User: The target is a MaoC family dehydratase from an unclassified Novosphingobium.

Target sequence: MSSAIEDFIRANEGQSQLSDWMLVDQDLIDRFADTTRDWMFMHVDAEKAAETEFGGTIAHGFLLLSLFAPLRGEIERPRVPGLRTGLNYGLDRVRFVSPVRSGSRIRARFTISELSLEAPDKLREVMDVTLEVEGSERPAVVARWLTMYLL

Starting nanobody: EVQLVESGGGLVRAGGSLRLSCAASLRSSTSRIHSSGWFRQDPGKEREFVAAIRWRGGITSYPDSVKGRFTISKDNARNAVYLQMNNLKPEDTAVYYCAVNLVIQLDERKFDYWGQGTQVTVSS

Backbone model:
């Protein structure tokens, strides 16, 4: 007889979900710049950024990475049986593939590529994340994001 | 991309209740409301945040001035937003505006689309 966790793994490993669109506007970029003290001109100076190959200001790569959390909050996820808490367990790999212009809409495609019990009370999840940009065939970010669920 | 029409305003005595409604008409069949809010404004003053609701999960937010008296709600099937206002006070008199976002907006008080407003008047 399968456990509830084994049933959960069987039902969810390999599944993909897509978030709604999120606006990345200049106010968001400016606030991130202020918080992180990263005021590189390509992010915050509209006149200088307009002279670059980007044609305008762009979001920080680390801002886009940080948005994985709120974007994950915008997908429907089945409840993990017996969950006490989930911990951000890091990333195996991150690539910043293409820039995101201020005013762009992004969304995240989450694929649960691995679910495994590392211990009776610990479920490891690996999500492949692709951050898509409206109107672009190239993603902005691709990453492998690890979560540890304490049961 | 969306039209918003408020209704339910009017004149009410202090201590009374009103329920405001906001009907949203989406131009695109693939658009959906992500979040909604209510704001109010007295003549000559800045617009004041009153309530917000994120449609996924139903998470709400209120300022202290109305918390416990006002309740925001939504109806997914009708694309509608409501504001139940109880224990109304003369200082609640204002034009009330419905607002929505069609995309994720991390600032809960920032909205892209607005209605024309409905008057609420609370008499002593």
């Amino acid at each position: 007889m399968s456990s509830a966790i084994e049933d959960f793994i069987r039902a969810n490993e390999g599944q993909s979900q897509l978030s709604d669109w999120m606006l990345v506007d200049q106010d968001l970029i400016d606030r991130f710049a202020d918080t992180t003290r990263d005021w590189m001109f390509m992010h915050v100076d509209a006149e200088k950024a307009a002279e670059t190959e980007f044609g305008g200001t762009i979001a920080h790569g680390f801002l886009l990475l940080s948005l994985f959390a709120p974007l994950r909050g915008e997908i429907e996820r089945p409840r993990v049986p017996g969950l006490r808490t989930g911990l951000n367990y890091g990333l195996d790999r991150v690539r910043f593939v293409s820039p995101v212009r201020s005013g762009s809409r992004i969304r995240a495609r989450f694929t649960i590529s691995e679910l495994s019990l590392e211990a009776p009370d610990k479920l490891r999840e690996v999500m492949d994340v692709t951050l898509e940009v409206e109107g672009s065939e190239r993603p902005a970010v691709v990453a492998r994001w690890l979560t540890m669920y304490l049961l | 991309e969306v039209q918003l029409v408020e209704s339910g305003g009017g004149l009410v005595r202090a201590g009374g209740s009103l329920r405001l409604s906001c009907a949203a008409s989406l131009r695109s069949s693939t658009s959906r409301i992500h979040s909604s809010g209510w704001f109010r404004q007295d003549p000559g003053k800045e617009r004041e945040f009153v309530a917000a609701i994120r449609w996924r999960g139903g998470i709400t937010s209120y300022p202290d001035s109305v918390k416990g008296r006002f309740t925001i709600s939504k109806d997914n099937a009708r694309n509608a937003v409501y504001l139940q206002m109880n224990n109304l006070k003369p200082e609640d008199t204002a034009v009330y505006y419905c607002a929505v976002n069609l995309v994720i907006q991390l600032d809960e008080r920032k909205f892209d689309y607005w209605g024309q407003g409905t008057q609420v008047t609370v008499s002593s």

Expert: All structures and binding effects described here are computed predictions, not measurements.

User: Numbering each chain sequentially, what happens with glutamine in place of the binder's Arg54 and alanine in place of its Val103?

Expert: Arg54, in CDR2, forms a salt bridge with target Glu74, while Val103, in CDR3, rests against target Trp21 and Arg105. Predicted affinity decreases. The variant has no reliable pose, and either edit could be responsible.

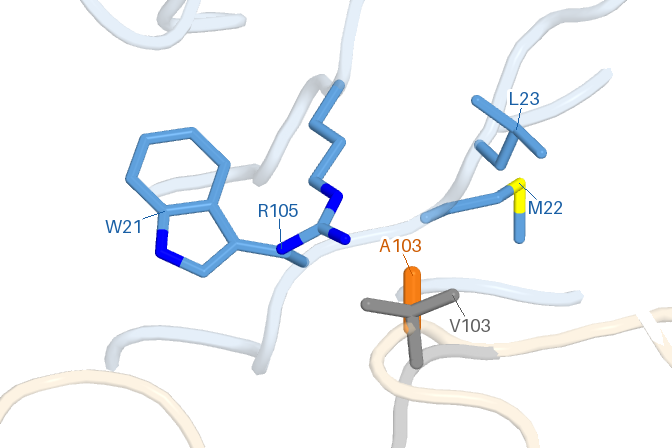
Alanine in place of Val103, with the old side chain gray, the new one orange, and target Trp21, Met22, Leu23 and Arg105 blue. In every panel, a dashed line is a polar contact in that particular model; the text follows the consensus of the predictions, so the two can differ.

User: What about leucine in place of Val103?

Expert: This changes only the valine beside target Trp21 and Arg105. The variant is a far poorer predicted binder than the start and cannot be placed with confidence. Leucine's longer reach may fit badly there.

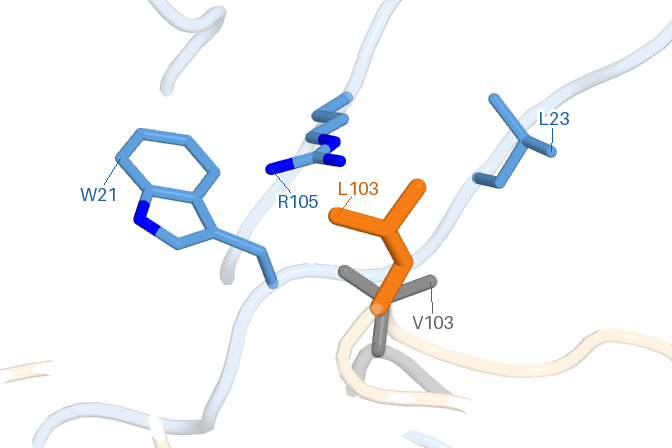
Leucine in place of Val103, overlaid on the earlier pose near target Trp21, Leu23 and Arg105.

User: And methionine in place of Ile104?

Expert: Ile104, in CDR3, touches target Asp20, Trp21, Met22 and Glu74, and its backbone hydrogen-bonds to that of Trp21. Predicted affinity decreases sharply, leaving no dependable pose. Isoleucine branches near the backbone and may support that pairing better than flexible methionine.

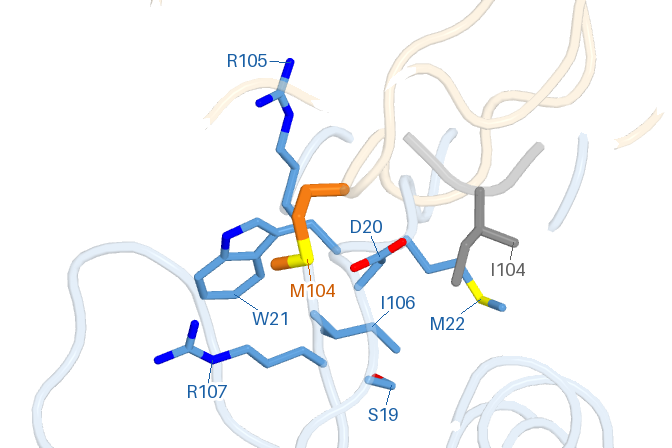
Methionine in place of Ile104, overlaid on the earlier pose near target Asp20, Trp21 and Met22.

User: Methionine in place of Val103, together with leucine in place of Ile104?

Expert: Both original residues lie against target Trp21. This is a much poorer predicted binder, with an uncertain pose. Greasy character alone seems insufficient here, though the two effects cannot be separated.

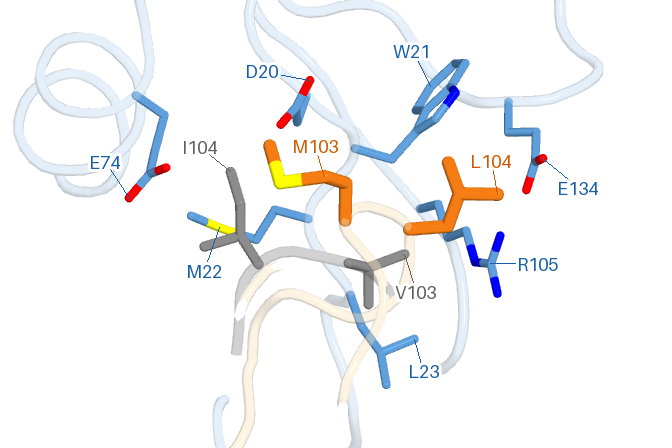
Methionine and leucine in place of Val103 and Ile104, overlaid on the earlier pose near target Trp21, Met22 and Arg105.

User: How does tryptophan in place of Val103 fare?

Expert: It puts a large ring where valine meets target Trp21 and Arg105. Predicted affinity decreases steeply. No trustworthy pose emerges, but crowding is a plausible cause.

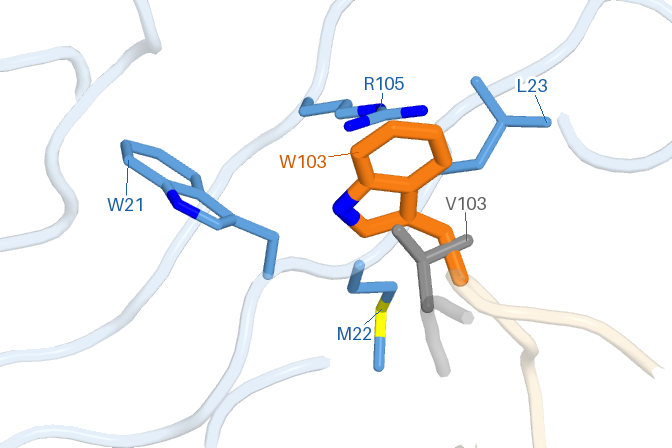
Tryptophan in place of Val103, overlaid on the earlier pose near target Trp21 and Arg105.

User: What about tryptophan in place of Leu106 plus aspartate in place of Lys110?

Expert: In CDR3, Leu106 sits against target Met22, Leu28 and Pro70, and Lys110 forms a salt bridge with target Asp25. The variant is a far poorer predicted binder, so the start remains the best design so far. Its pose is unresolved. The ring may be too bulky, the aspartate may repel Asp25, or both.

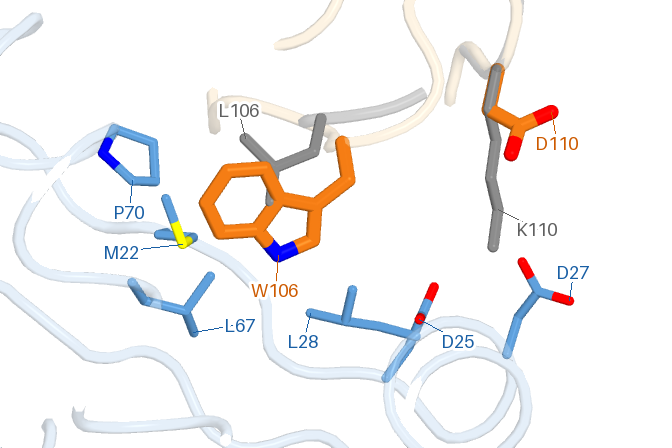
Tryptophan and aspartate in place of Leu106 and Lys110, overlaid on the earlier pose near target Met22, Asp25, Leu28 and Pro70.

User: And arginine in place of Gly57?

Expert: Gly57, in CDR2, has no lasting contact with the target. Predicted affinity increases, making this the best design so far. Arg57 hydrogen-bonds to the backbone of target Gly73 and leans on Glu74, both in a helix. Binder Arg56 also gains hydrogen bonds to target Gln17 and the Leu18 backbone, plus a salt bridge with Asp20. The benefit may come from both arginines engaging this acidic area.

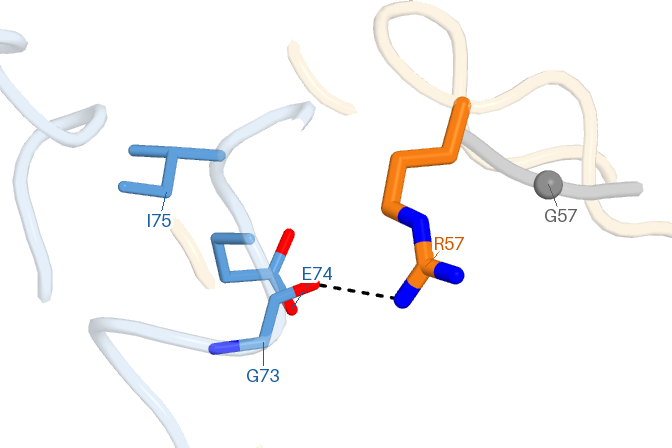
Arginine in place of Gly57, near target Gly73, Glu74 and Ile75.

User: Keeping Arg57, what does asparagine in place of Asp107 do?

Expert: Asp107, in CDR3, makes no consistent target contact. Predicted affinity is about unchanged, and the edit is not kept. Asparagine finds no partner either, which may explain why.

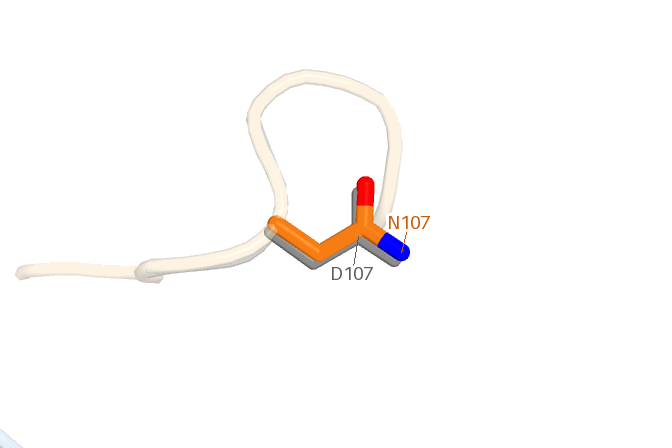
Asparagine in place of Asp107, with no target residue near enough to show.

User: Aspartate in place of Val103?

Expert: The valine still touches target Trp21 and Arg105. The variant is a comparable predicted binder, so valine stays. Aspartate keeps the Trp21 contact and forms a salt bridge with Arg105, but binder Leu106 loses touch with target Leu28. The gain and loss may cancel.

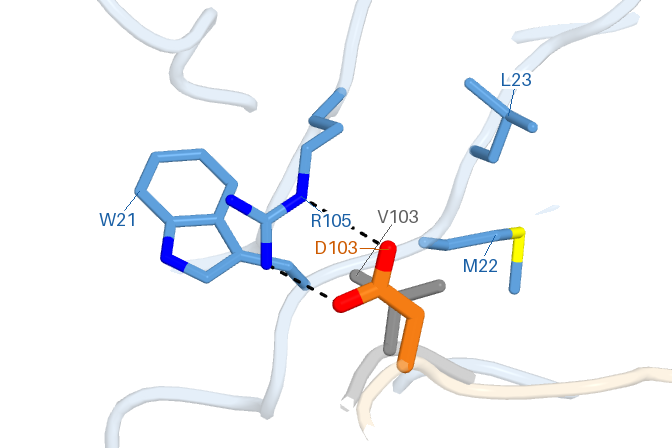
Aspartate in place of Val103, near target Trp21 and Arg105.

User: What happens with glycine in place of Leu106?

Expert: This removes the side chain lying on target Met22, Leu28 and Pro70. Predicted affinity decreases. Glycine holds no contact there, probably leaving that hydrophobic patch uncovered.

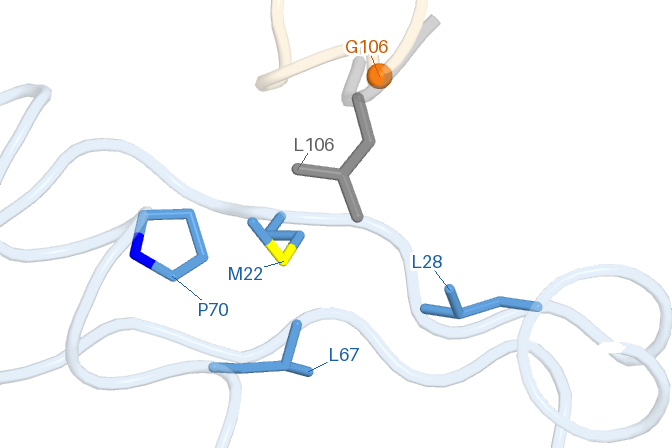
Glycine in place of Leu106, near target Met22, Leu28, Leu67 and Pro70.

User: And methionine in place of Leu106?

Expert: Leucine covers that same patch of target Met22, Leu28 and Pro70. This variant is a better predicted binder and becomes the best design so far. Met106 keeps those contacts and also reaches target Leu67. It may settle into the patch more comfortably than leucine, though the added contact need not be the cause.

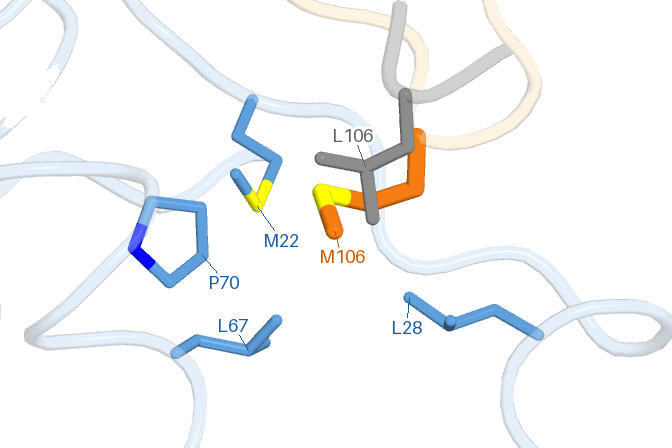
Methionine in place of Leu106, near target Met22, Leu28, Leu67 and Pro70.

User: With Met106 carried forward, what about threonine in place of Ile104?

Expert: Ile104 contacts target Asp20, Trp21, Met22 and Glu74, and now shares backbone hydrogen bonds with both Trp21 and Leu23. Predicted affinity decreases greatly, and the pose becomes unreliable. Threonine keeps the branching but is smaller and polar, suggesting that isoleucine's hydrophobic bulk matters too.

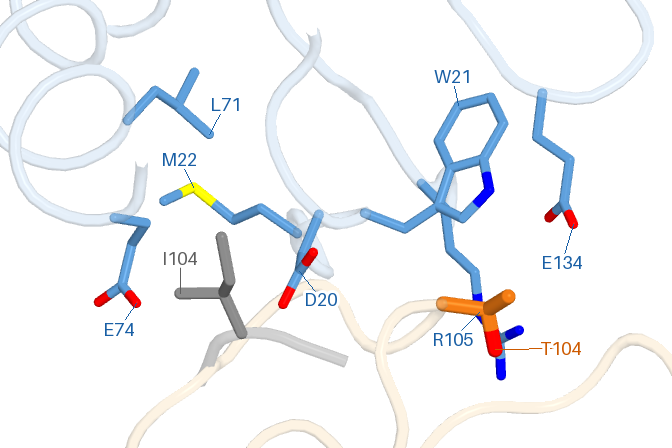
Threonine in place of Ile104, overlaid on the earlier pose near target Asp20, Trp21, Met22 and Glu74.

User: How does aspartate in place of Val103 fare in this design?

Expert: Valine again rests on target Trp21 and Arg105. This time the variant is a far poorer predicted binder. Aspartate touches both and forms the Arg105 salt bridge, but binder Met106 loses target Leu28 and Leu67. The charge pair may shift the loop at the expense of hydrophobic contact, so an edit tolerated in one design can be costly in another.

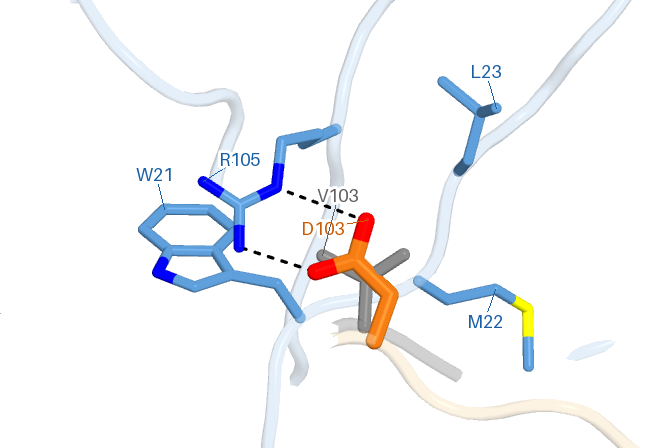
Aspartate in place of Val103, near target Trp21, Met22, Leu23 and Arg105.

User: Arginine in place of His34?

Expert: His34, in CDR1, hydrogen-bonds to target Asp20 and touches Glu74. There is a large decrease in predicted affinity. Arg34 forms a salt bridge with Asp20, but binder Arg56 loses its hydrogen bonds to target Gln17 and Leu18 and takes over the Glu74 contact from binder Arg57. Another long, positive side chain may disturb those CDR2 arginines.

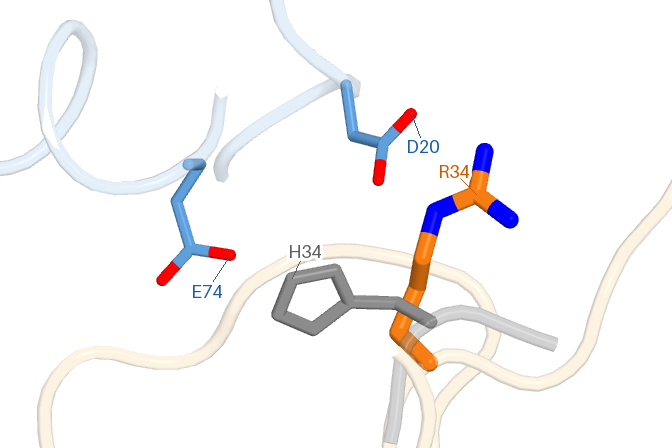
Arginine in place of His34, near target Asp20 and Glu74.

User: What about valine in place of Met106?

Expert: Met106 spans target Met22, Leu28, Leu67 and Pro70. Predicted affinity holds roughly level, and methionine stays. Valine touches only Met22 and Leu28, which suggests that reaching Leu67 and Pro70 is not essential.

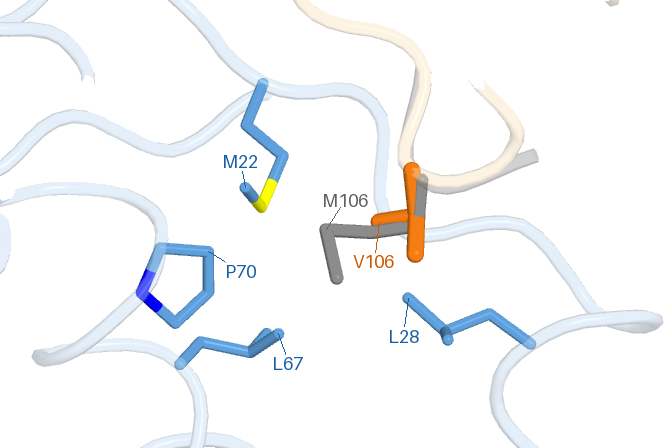
Valine in place of Met106, near target Met22, Leu28, Leu67 and Pro70.

User: And asparagine in place of Asp107, now beside Met106?

Expert: Here Asp107 only grazes target Arg31. Predicted affinity increases, and Asn107 joins the best design so far. It makes no persistent target contact, so the contacts do not explain the gain.

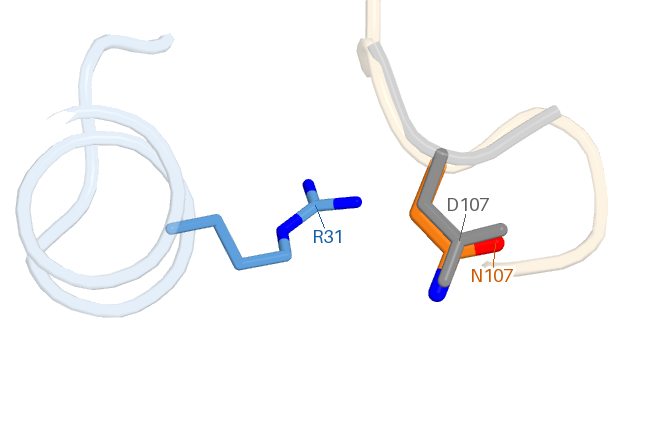
Asparagine in place of Asp107, near target Arg31.

User: Proline in place of Glu108?

Expert: Glu108, in CDR3, has no regular partner on the target. The variant is a poorer predicted binder and is set aside. Proline has no partner either, leaving the cause unclear.

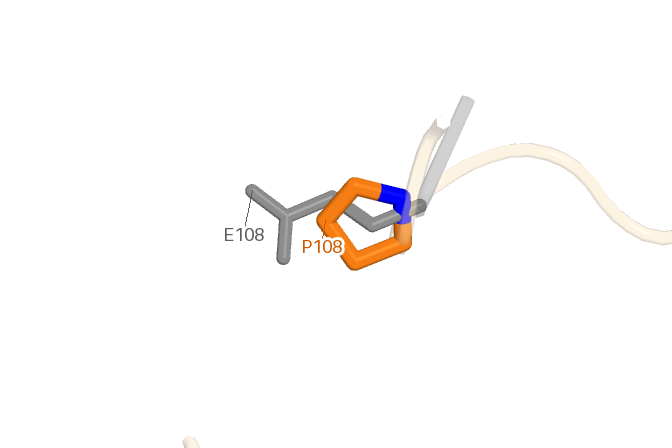
Proline in place of Glu108, with no target residue near enough to show.

User: What about proline in place of Glu108 together with serine in place of Asp112?

Expert: Neither of these CDR3 acids steadily engages the target. The pair gives a better predicted binder, and both edits are kept. The new residues make no lasting contact themselves, but others rearrange. Binder Glu1 gains a salt bridge with target Arg105, and binder Gln105 a hydrogen bond to target Asp25. Binder Arg56 gives up its bonds to target Leu18 and Asp20 and replaces binder Arg57 against target Glu74.

Since proline alone is unfavorable, serine appears to make the difference, at least alongside proline, perhaps by altering the loop's shape or charge.

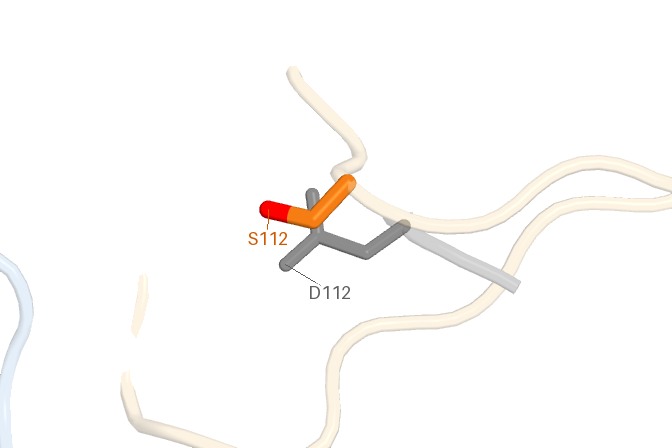
Serine in place of Asp112, with no target residue near enough to show.

User: Which design is best overall?

Expert: It is this one: EVQLVESGGGLVRAGGSLRLSCAASLRSSTSRIHSSGWFRQDPGKEREFVAAIRWRRGITSYPDSVKGRFTISKDNARNAVYLQMNNLKPEDTAVYYCAVNLVIQMNPRKFSYWGQGTQVTVSS

It carries Arg57, Met106, Asn107, Pro108 and Ser112 and is a far better predicted binder than the start. Its interface is confidently modelled, and here Asn107 hydrogen-bonds to target Asp27.

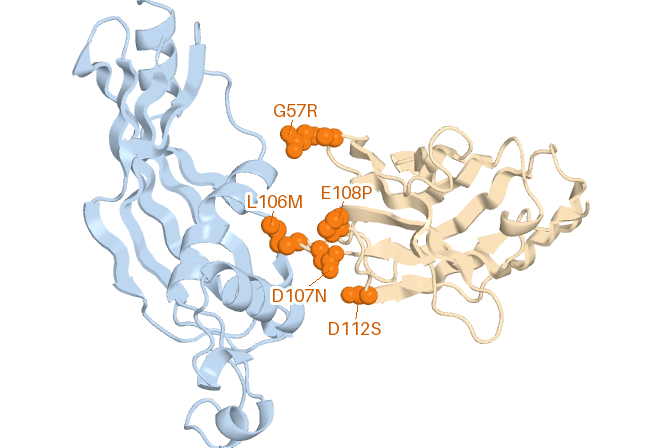
The whole final complex, with the target pale blue, the binder pale orange and side chains that differ from the start as orange spheres.

User: What does this target want from a binder?

Expert: The predictions favor a CDR3 that pairs its backbone with target Trp21 and Leu23 through isoleucine at binder position 104. Beside it, they favor a compact valine at 103 against target Trp21, Leu23 and Arg105, and a moderately sized hydrophobic residue at 106, methionine or valine, on target Met22 and Leu28.

Polar contacts surround this core: binder Gln105 and Lys110 meet target Asp25, binder Asn107 meets target Asp27, and binder Glu1 meets target Arg105. Binder His34 and Arg56 rest on target Asp20 and Glu74, respectively. Arginine at 57 and the pairing of Pro108 with Ser112 are also favored, though they hold no steady target contact in the final model.

In the binder, the predictions argue against larger side chains at 103, methionine or threonine at 104, glycine at 106, and Pro108 without Ser112. They also disfavor adding a salt bridge at 34 or 103 when it costs neighboring residues their contacts.